Engineer: The site on this four helix bundle protein from Clostridia is a stretch of helical surface where greasy side chains lie among charged and polar ones. A binder has to cover the first kind without stranding the second away from water. These are the sequences.

Target: MCQSKKEFVLSKQLLRSGTSIGANIREAQEAQSKKDFLSKMGIALKEASETCYWLELLMVTDYLTSDEGKSLYSDSVELRKMLSSIVKSTKEKI

Starting minibinder, 66 residues: SAIEGWIEIADFVVKNGSESHVRFFARFLARAKGADEERIARLLLDAKKNGPSEEFRERLRKLLEQ

Here is the predicted structure of the unmutated complex.
């Protein structure tokens, strides 16, 4: 019971992070300068990193179970790494 | 909405990412939403090959809204 409510809250929080990340990515894709692109992508990467920090904090305080926390933390780290990798390759093409 | 944000991220990933990035992102969305990973992966890979369209966005939205 408590586990499913925590999972629902955490799923919503992760999806909410997608809102902020997505908005900044959309603006970056409409940028007409490399500087503006990097500024907007920097904000998106910062949002992804803040999600990782949030999950790490919840794990340290024992709010999340070890398995549940590891899964969500791994997902958020992987998302950040994917976005960072794509930004680097896209930046090199511009 | 949160779902629209993820669709914008998907658009970026299919336009600029590798097939490996697309597959990682499909798994991420499936786990985050409890959605069918194979259906998401097929949509993203098709959009990567052919370019994302409004139809791609609508199909992805439906998969994420379940």
């Amino acid at each position: 019971m408590c586990q499913s409510k925590k999972e629902f809250v955490l799923s919503k929080q992760l999806l909410r992070s997608g809102t902020s990340i997505g908005a900044n990515i959309r603006e970056a894709q409409e940028a007409q300068s490399k500087k503006d692109f990097l500024s907007k992508m920097g904000i998106a990467l910062k949002e992804a990193s803040e999600t990782c920090y949030w999950l790490e904090l919840l794990m340290v305080t024992d709010y999340l179970t070890s398995d549940e926390g590891k899964s969500l933390y791994s997902d958020s780290v992987e998302l950040r790494k994917m976005l960072s990798s794509i930004v680097k390759s896209t930046k090199e093409k511009i | 909405s949160a779902i629209e944000g993820w669709i914008e991220i998907a658009d970026f990933v299919v336009k600029n990412g590798s097939e490996s990035h697309v597959r990682f992102f499909a798994r991420f969305l499936a786990r985050a939403k409890g959605a069918d990973e194979e259906r998401i992966a097929r949509l993203l890979l098709d959009a990567k090959k052919n370019g994302p369209s409004e139809e791609f966005r609508e199909r992805l939205r439906k998969l994420l809204e379940q």

How do they meet?

Analyst: The structures and binding outcomes here are all computed, and none is a measurement. Binder helix 1 runs across target Gly18, Gly22 and Ile25 toward Ile86, while binder helix 2 lies along target Asp75, Leu79 and Met82. Each mutant is made from the current lead and compared with it, beginning with the starting design.

Engineer: What does p.Ile9Tyr do, in helix 1?

Analyst: It is predicted to impair binding. Binder Ile9 fits against target Ile21, Gly22 and Ile25, where the glycine leaves room for an incoming side chain. A tyrosine ring may be too bulky for that space, though the mutant has no reliable placement to confirm this.

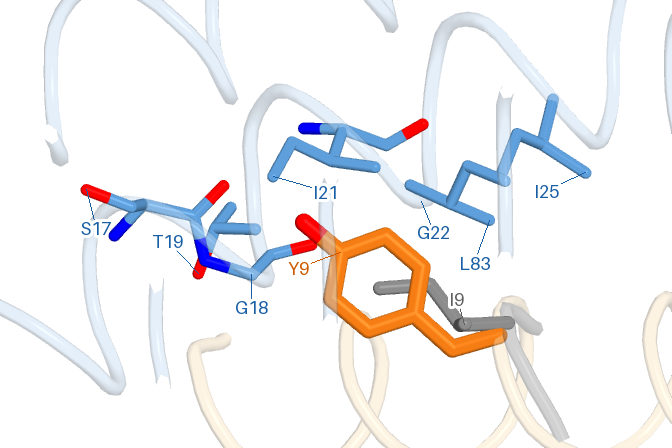
Close-up of p.Ile9Tyr laid onto the earlier design's pose, with the old side chain gray, the new one orange, and target residues including Ile21, Gly22 and Ile25 blue. The close-ups each come from a single predicted structure, whose polar contacts are dashed; some don't hold up in repeat predictions, and the text doesn't count them.

Engineer: And p.Phe25Glu, in helix 2?

Analyst: The calculation disfavors it. Binder Phe25 rests on target Leu79 and Met82, both nonpolar. Where the glutamate would sit is uncertain, but neither neighbor could compensate a carboxylate for losing its water.

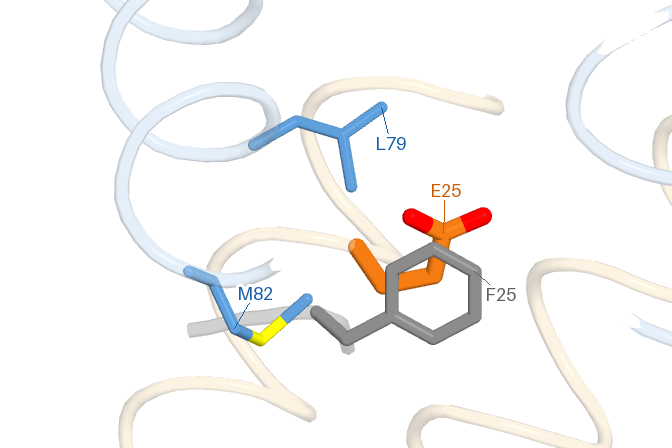
The p.Phe25Glu mutation beside target Leu79 and Met82.

Engineer: How does p.Phe28Arg fare, a turn further along?

Analyst: Binding is predicted to be impaired. The binder's ring covers target Leu14, Asp75 and Leu79. Arginine could in principle pair with the aspartate, but no dependable arrangement emerges, and it probably covers the leucines less well.

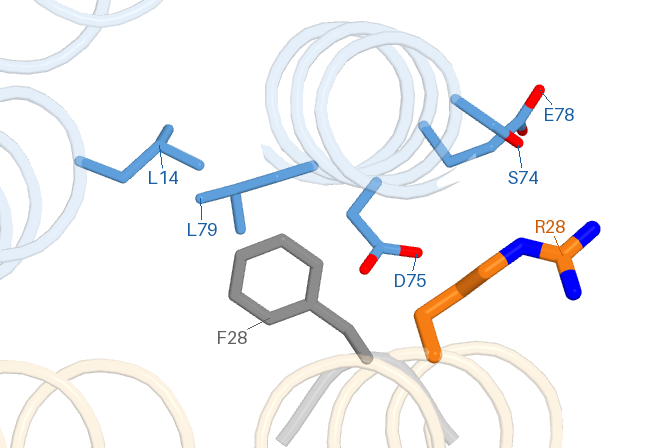
Binder position 28 in p.Phe28Arg, with target Leu14, Asp75 and Leu79.

Engineer: What about p.Trp6Thr, in helix 1?

Analyst: This mutant is disfavored by the calculation, so the starting design remains the current lead. Binder Trp6 lies over target Gly18 and reaches Leu14 and Leu79. Threonine's contacts are unresolved, but it seems too short to span that surface.

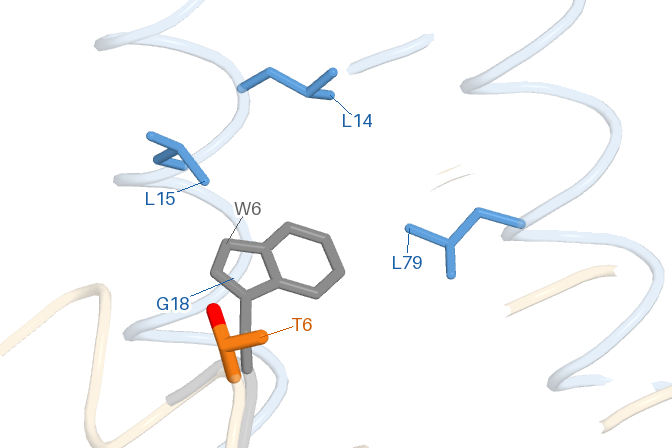
The p.Trp6Thr mutant laid onto the earlier pose, near target Leu14, Gly18 and Leu79.

Engineer: What happens with p.Glu8Asn, on the same helix?

Analyst: It is predicted to improve binding, and this mutant becomes the current lead. Binder Glu8 touches target Gly22 and forms a salt bridge with Arg26. Asparagine stays against both and trades the salt bridge for a hydrogen bond to the Gly22 backbone. Its amide can donate a hydrogen bond, which a carboxylate cannot, and that may be worth more here than a charge pair competing with water.

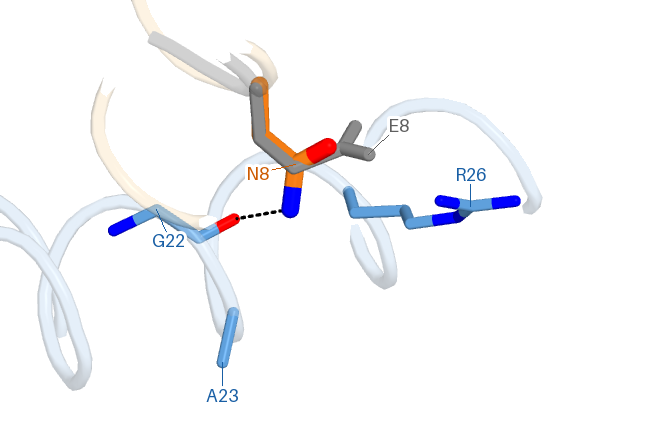
The p.Glu8Asn mutation with target Gly22, Ala23 and Arg26.

Engineer: With binder Asn8 in place, what does p.Phe28Asn do?

Analyst: The calculation strongly disfavors it. The ring that meets target Leu14, Asp75 and Leu79 is gone, and the mutant cannot be placed with confidence. Taken with the arginine result, this suggests that the position needs a broad nonpolar face.

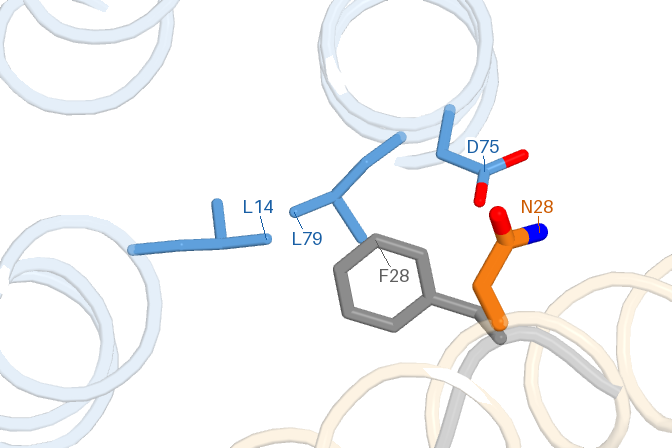
An overlay of p.Phe28Asn on the earlier pose, with target Leu14, Asp75 and Leu79.

Engineer: And p.Ala2Arg, at the start of helix 1?

Analyst: It is predicted to impair binding severely. Binder Ala2 sits against target Leu15, and its backbone hydrogen bonds to target Thr19. So close an approach may leave little room for arginine, although the mutant's geometry is uncertain.

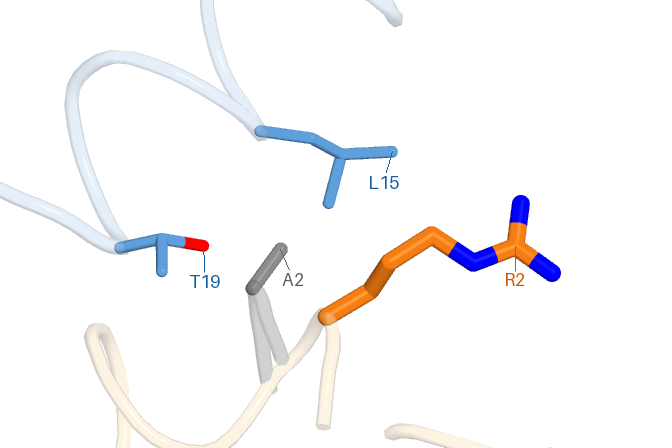
The p.Ala2Arg mutation next to target Leu15 and Thr19.

Engineer: How about p.Phe24Met, in helix 2?

Analyst: That is disfavored by the calculation. In the current lead, binder Phe24 contacts target Glu78, Leu79 and Met82. Methionine is also hydrophobic, yet it gives no trustworthy binding arrangement. A flat, rigid ring may suit this patch better than a flexible chain.

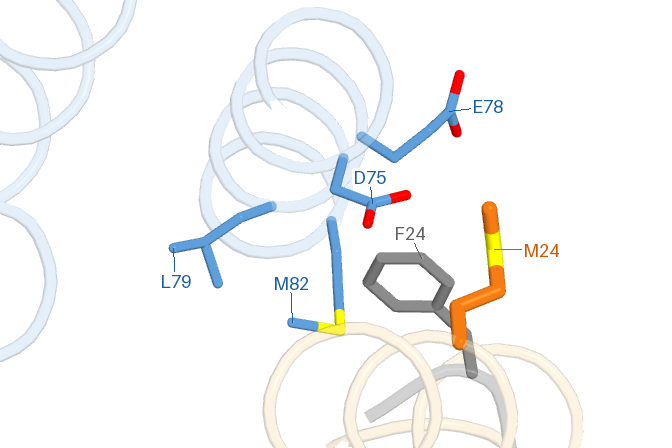
A view of p.Phe24Met with target Glu78, Leu79 and Met82.

Engineer: What comes of p.Lys33Tyr, toward the end of that helix?

Analyst: It is predicted to improve binding greatly, and it joins Asn8 in the current lead. Lysine and tyrosine both touch target Leu15, so no new partner explains the gain. Plausibly the ring covers that leucine more fully than a slender, charged side chain does.

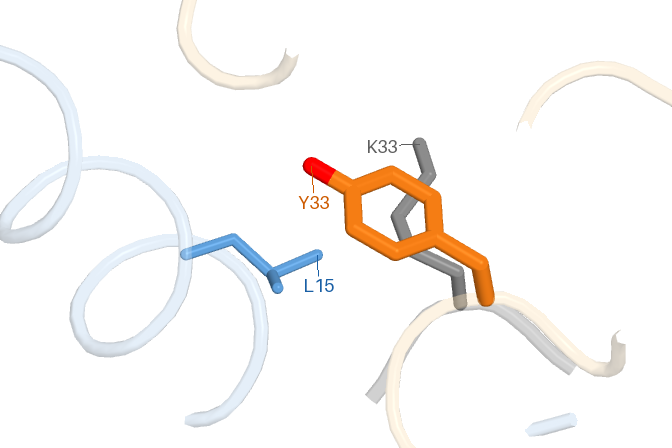
The p.Lys33Tyr mutation beside target Leu15.

Engineer: Back in helix 1, what does p.Ile9Leu do?

Analyst: The calculation disfavors it heavily. Binder Ile9 reaches target Ile21, Gly22 and Ile25, whereas leucine keeps only Ile25. The two side chains are isomers that branch at different carbons, so the loss points to shape: isoleucine's branch near the backbone apparently fits the space above the glycine.

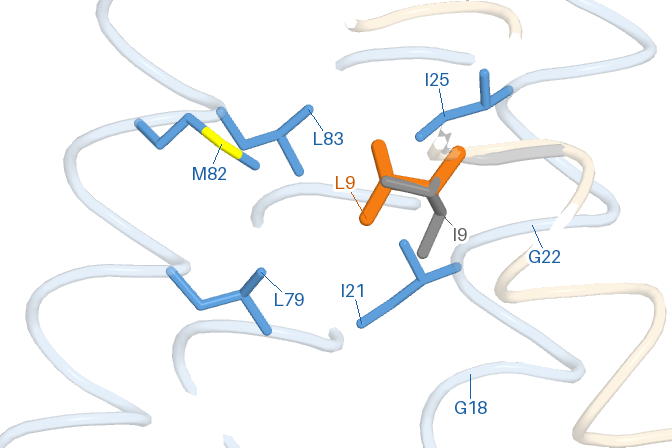
Binder position 9 in p.Ile9Leu, among target residues including Ile21, Gly22 and Ile25.

Engineer: And p.Phe25Ala?

Analyst: Predicted binding is greatly impaired. Alanine makes no lasting contact where the ring meets target Leu79 and Met82. Helix 1 is affected too, as binder Ile9 loses target Ile25 and binder Phe12 loses target Phe37. This suggests that the ring helps seat both helices, and that charge need not be the only trouble with glutamate here.

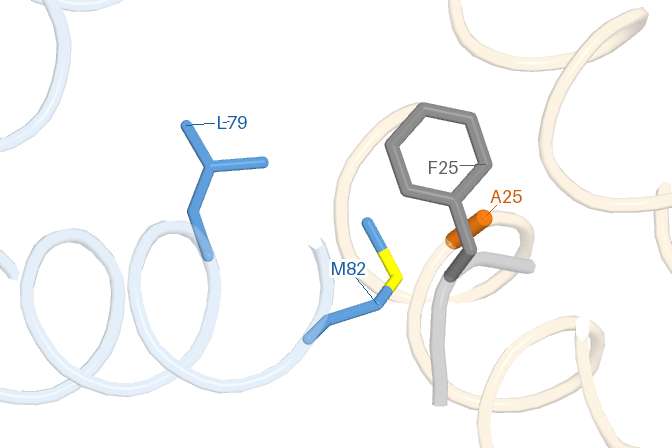
The p.Phe25Ala mutation with target Leu79 and Met82.

Engineer: How does p.Ile9Lys compare with the current lead?

Analyst: It is strongly disfavored by the calculation. No well-defined fit replaces isoleucine's contacts with target Ile21, Gly22 and Ile25. Lysine would bring a charge to a nonpolar spot, and like tyrosine and leucine it lacks the early branch that seems to matter.

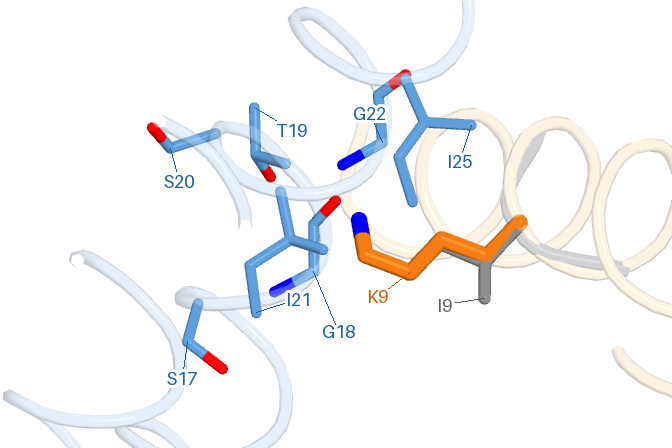
The p.Ile9Lys mutant superimposed on the earlier pose, near target Ile21, Gly22 and Ile25.

Engineer: What about p.His21Glu, in helix 2?

Analyst: It is predicted to impair binding. Glutamate keeps the histidine's contacts with target Met82 and Ile86 and adds a hydrogen bond to target Ser85, so the contacts alone don't account for the result. Holding a charge against nonpolar side chains may cost more than the new bond returns.

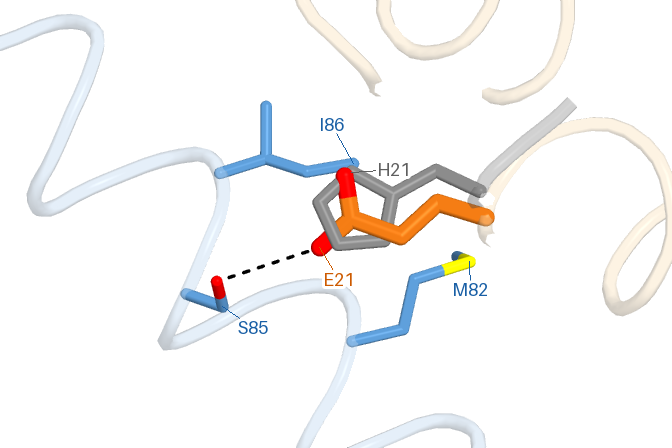
A view of p.His21Glu with target Met82, Ser85 and Ile86.

Engineer: What is the result for p.Phe24Asn?

Analyst: The calculation disfavors it by a wide margin. Binder Phe24 spans target Glu78, Leu79 and Met82, while the asparagine's position is left in doubt. Methionine gives up the ring, and asparagine gives up nonpolar character as well, which may explain the larger drop, though the two are compared with different leads.

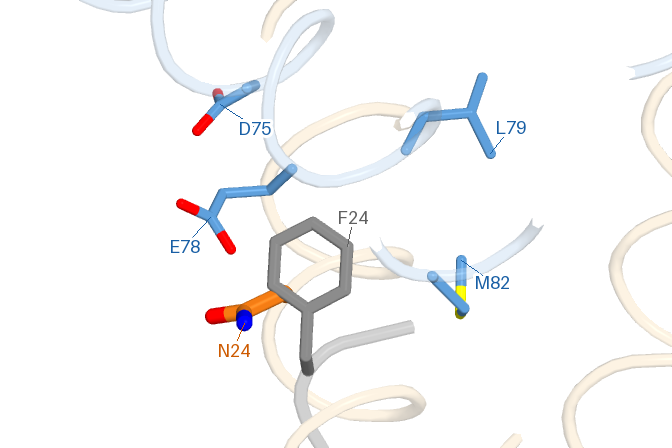
The p.Phe24Asn mutation near target Glu78, Leu79 and Met82.

Engineer: And p.Ala2Lys?

Analyst: Binding is predicted to be sharply impaired. In the current lead, binder Ala2 only grazes target Leu15, Arg16 and Thr19, and the mutant has no settled placement, so lost contacts explain little. As with arginine, a long cation may be crowded here, or repelled by target Arg16.

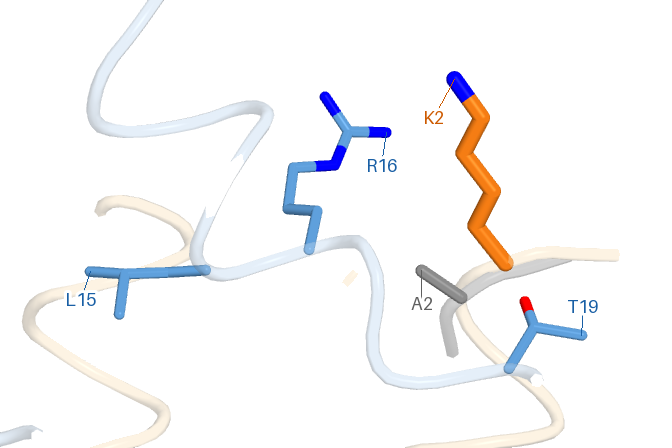
Binder position 2 in p.Ala2Lys, with target Leu15, Arg16 and Thr19.

Engineer: How does p.Ala32Leu fare, in helix 2?

Analyst: It is favored by the calculation and is carried into the current lead. Binder Ala32 reaches only target Leu15, while leucine meets both Leu14 and Leu15. Binder Ala2 also settles back against target Leu15. The larger side chain probably extends the hydrophobic cover beside binder Tyr33.

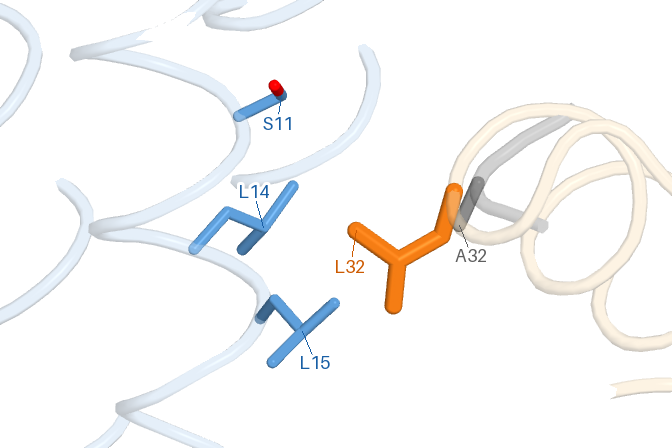
The p.Ala32Leu mutation with target Ser11, Leu14 and Leu15.

Engineer: What does p.His21Tyr do?

Analyst: It is predicted to impair binding markedly, so the histidine stays. Binder His21 lies against target Met82 and Ile86, and no reliable contacts can be assigned to tyrosine. Its larger ring may not fit. Together with glutamate, this hints at a preference for a compact side chain without negative charge.

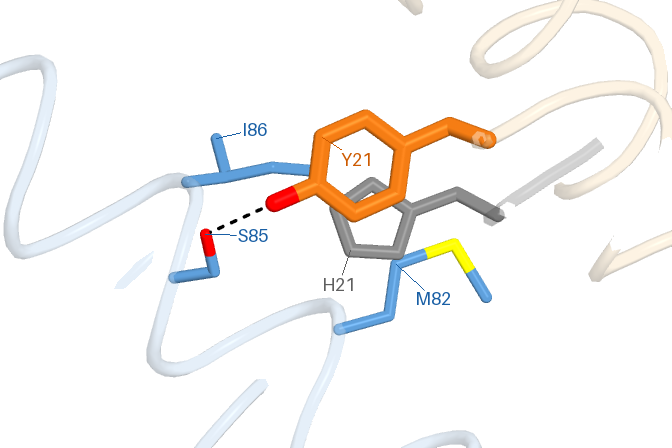
A view of p.His21Tyr with target Met82, Ser85 and Ile86.

Engineer: Where does that leave the design?

Analyst: The best overall carries p.Glu8Asn, p.Ala32Leu and p.Lys33Tyr. It is strongly favored over the start by the calculation, and its interface is predicted with confidence.

Final sequence: SAIEGWINIADFVVKNGSESHVRFFARFLARLYGADEERIARLLLDAKKNGPSEEFRERLRKLLEQ

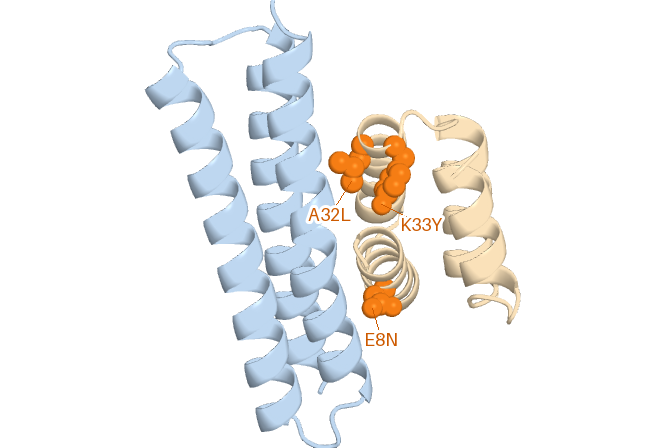
The whole final complex, with the target pale blue, the binder pale orange, and the changed binder side chains Asn8, Leu32 and Tyr33 as orange spheres.

Engineer: So what does this target want from a binder?

Analyst: The predictions favor a closely fitted hydrophobic center. On binder helix 1, that means the broad ring of Trp6 over target Gly18, and the branched Ile9 against target Ile21, Gly22 and Ile25. On helix 2, it means binder Phe24, Phe25 and Phe28 across the patch formed by target Leu14, Leu79 and Met82.

Around that center, they favor a neutral amide at binder position 8 that bonds to the target Gly22 backbone, and leucine and tyrosine at positions 32 and 33 to cover target Leu15. The modelled interface also has binder Phe12 and Val13 against target Ile86, binder Asp11 hydrogen bonded to target Gln29, and binder Arg31 paired with target Asp75, though no mutant tests these.

The predictions argue against replacing the central rings with smaller, flexible or charged side chains, putting long cations at binder position 2, or exchanging binder His21 for glutamate or tyrosine. Shape appears to count alongside chemistry, since even leucine is a poor substitute for isoleucine at binder position 9.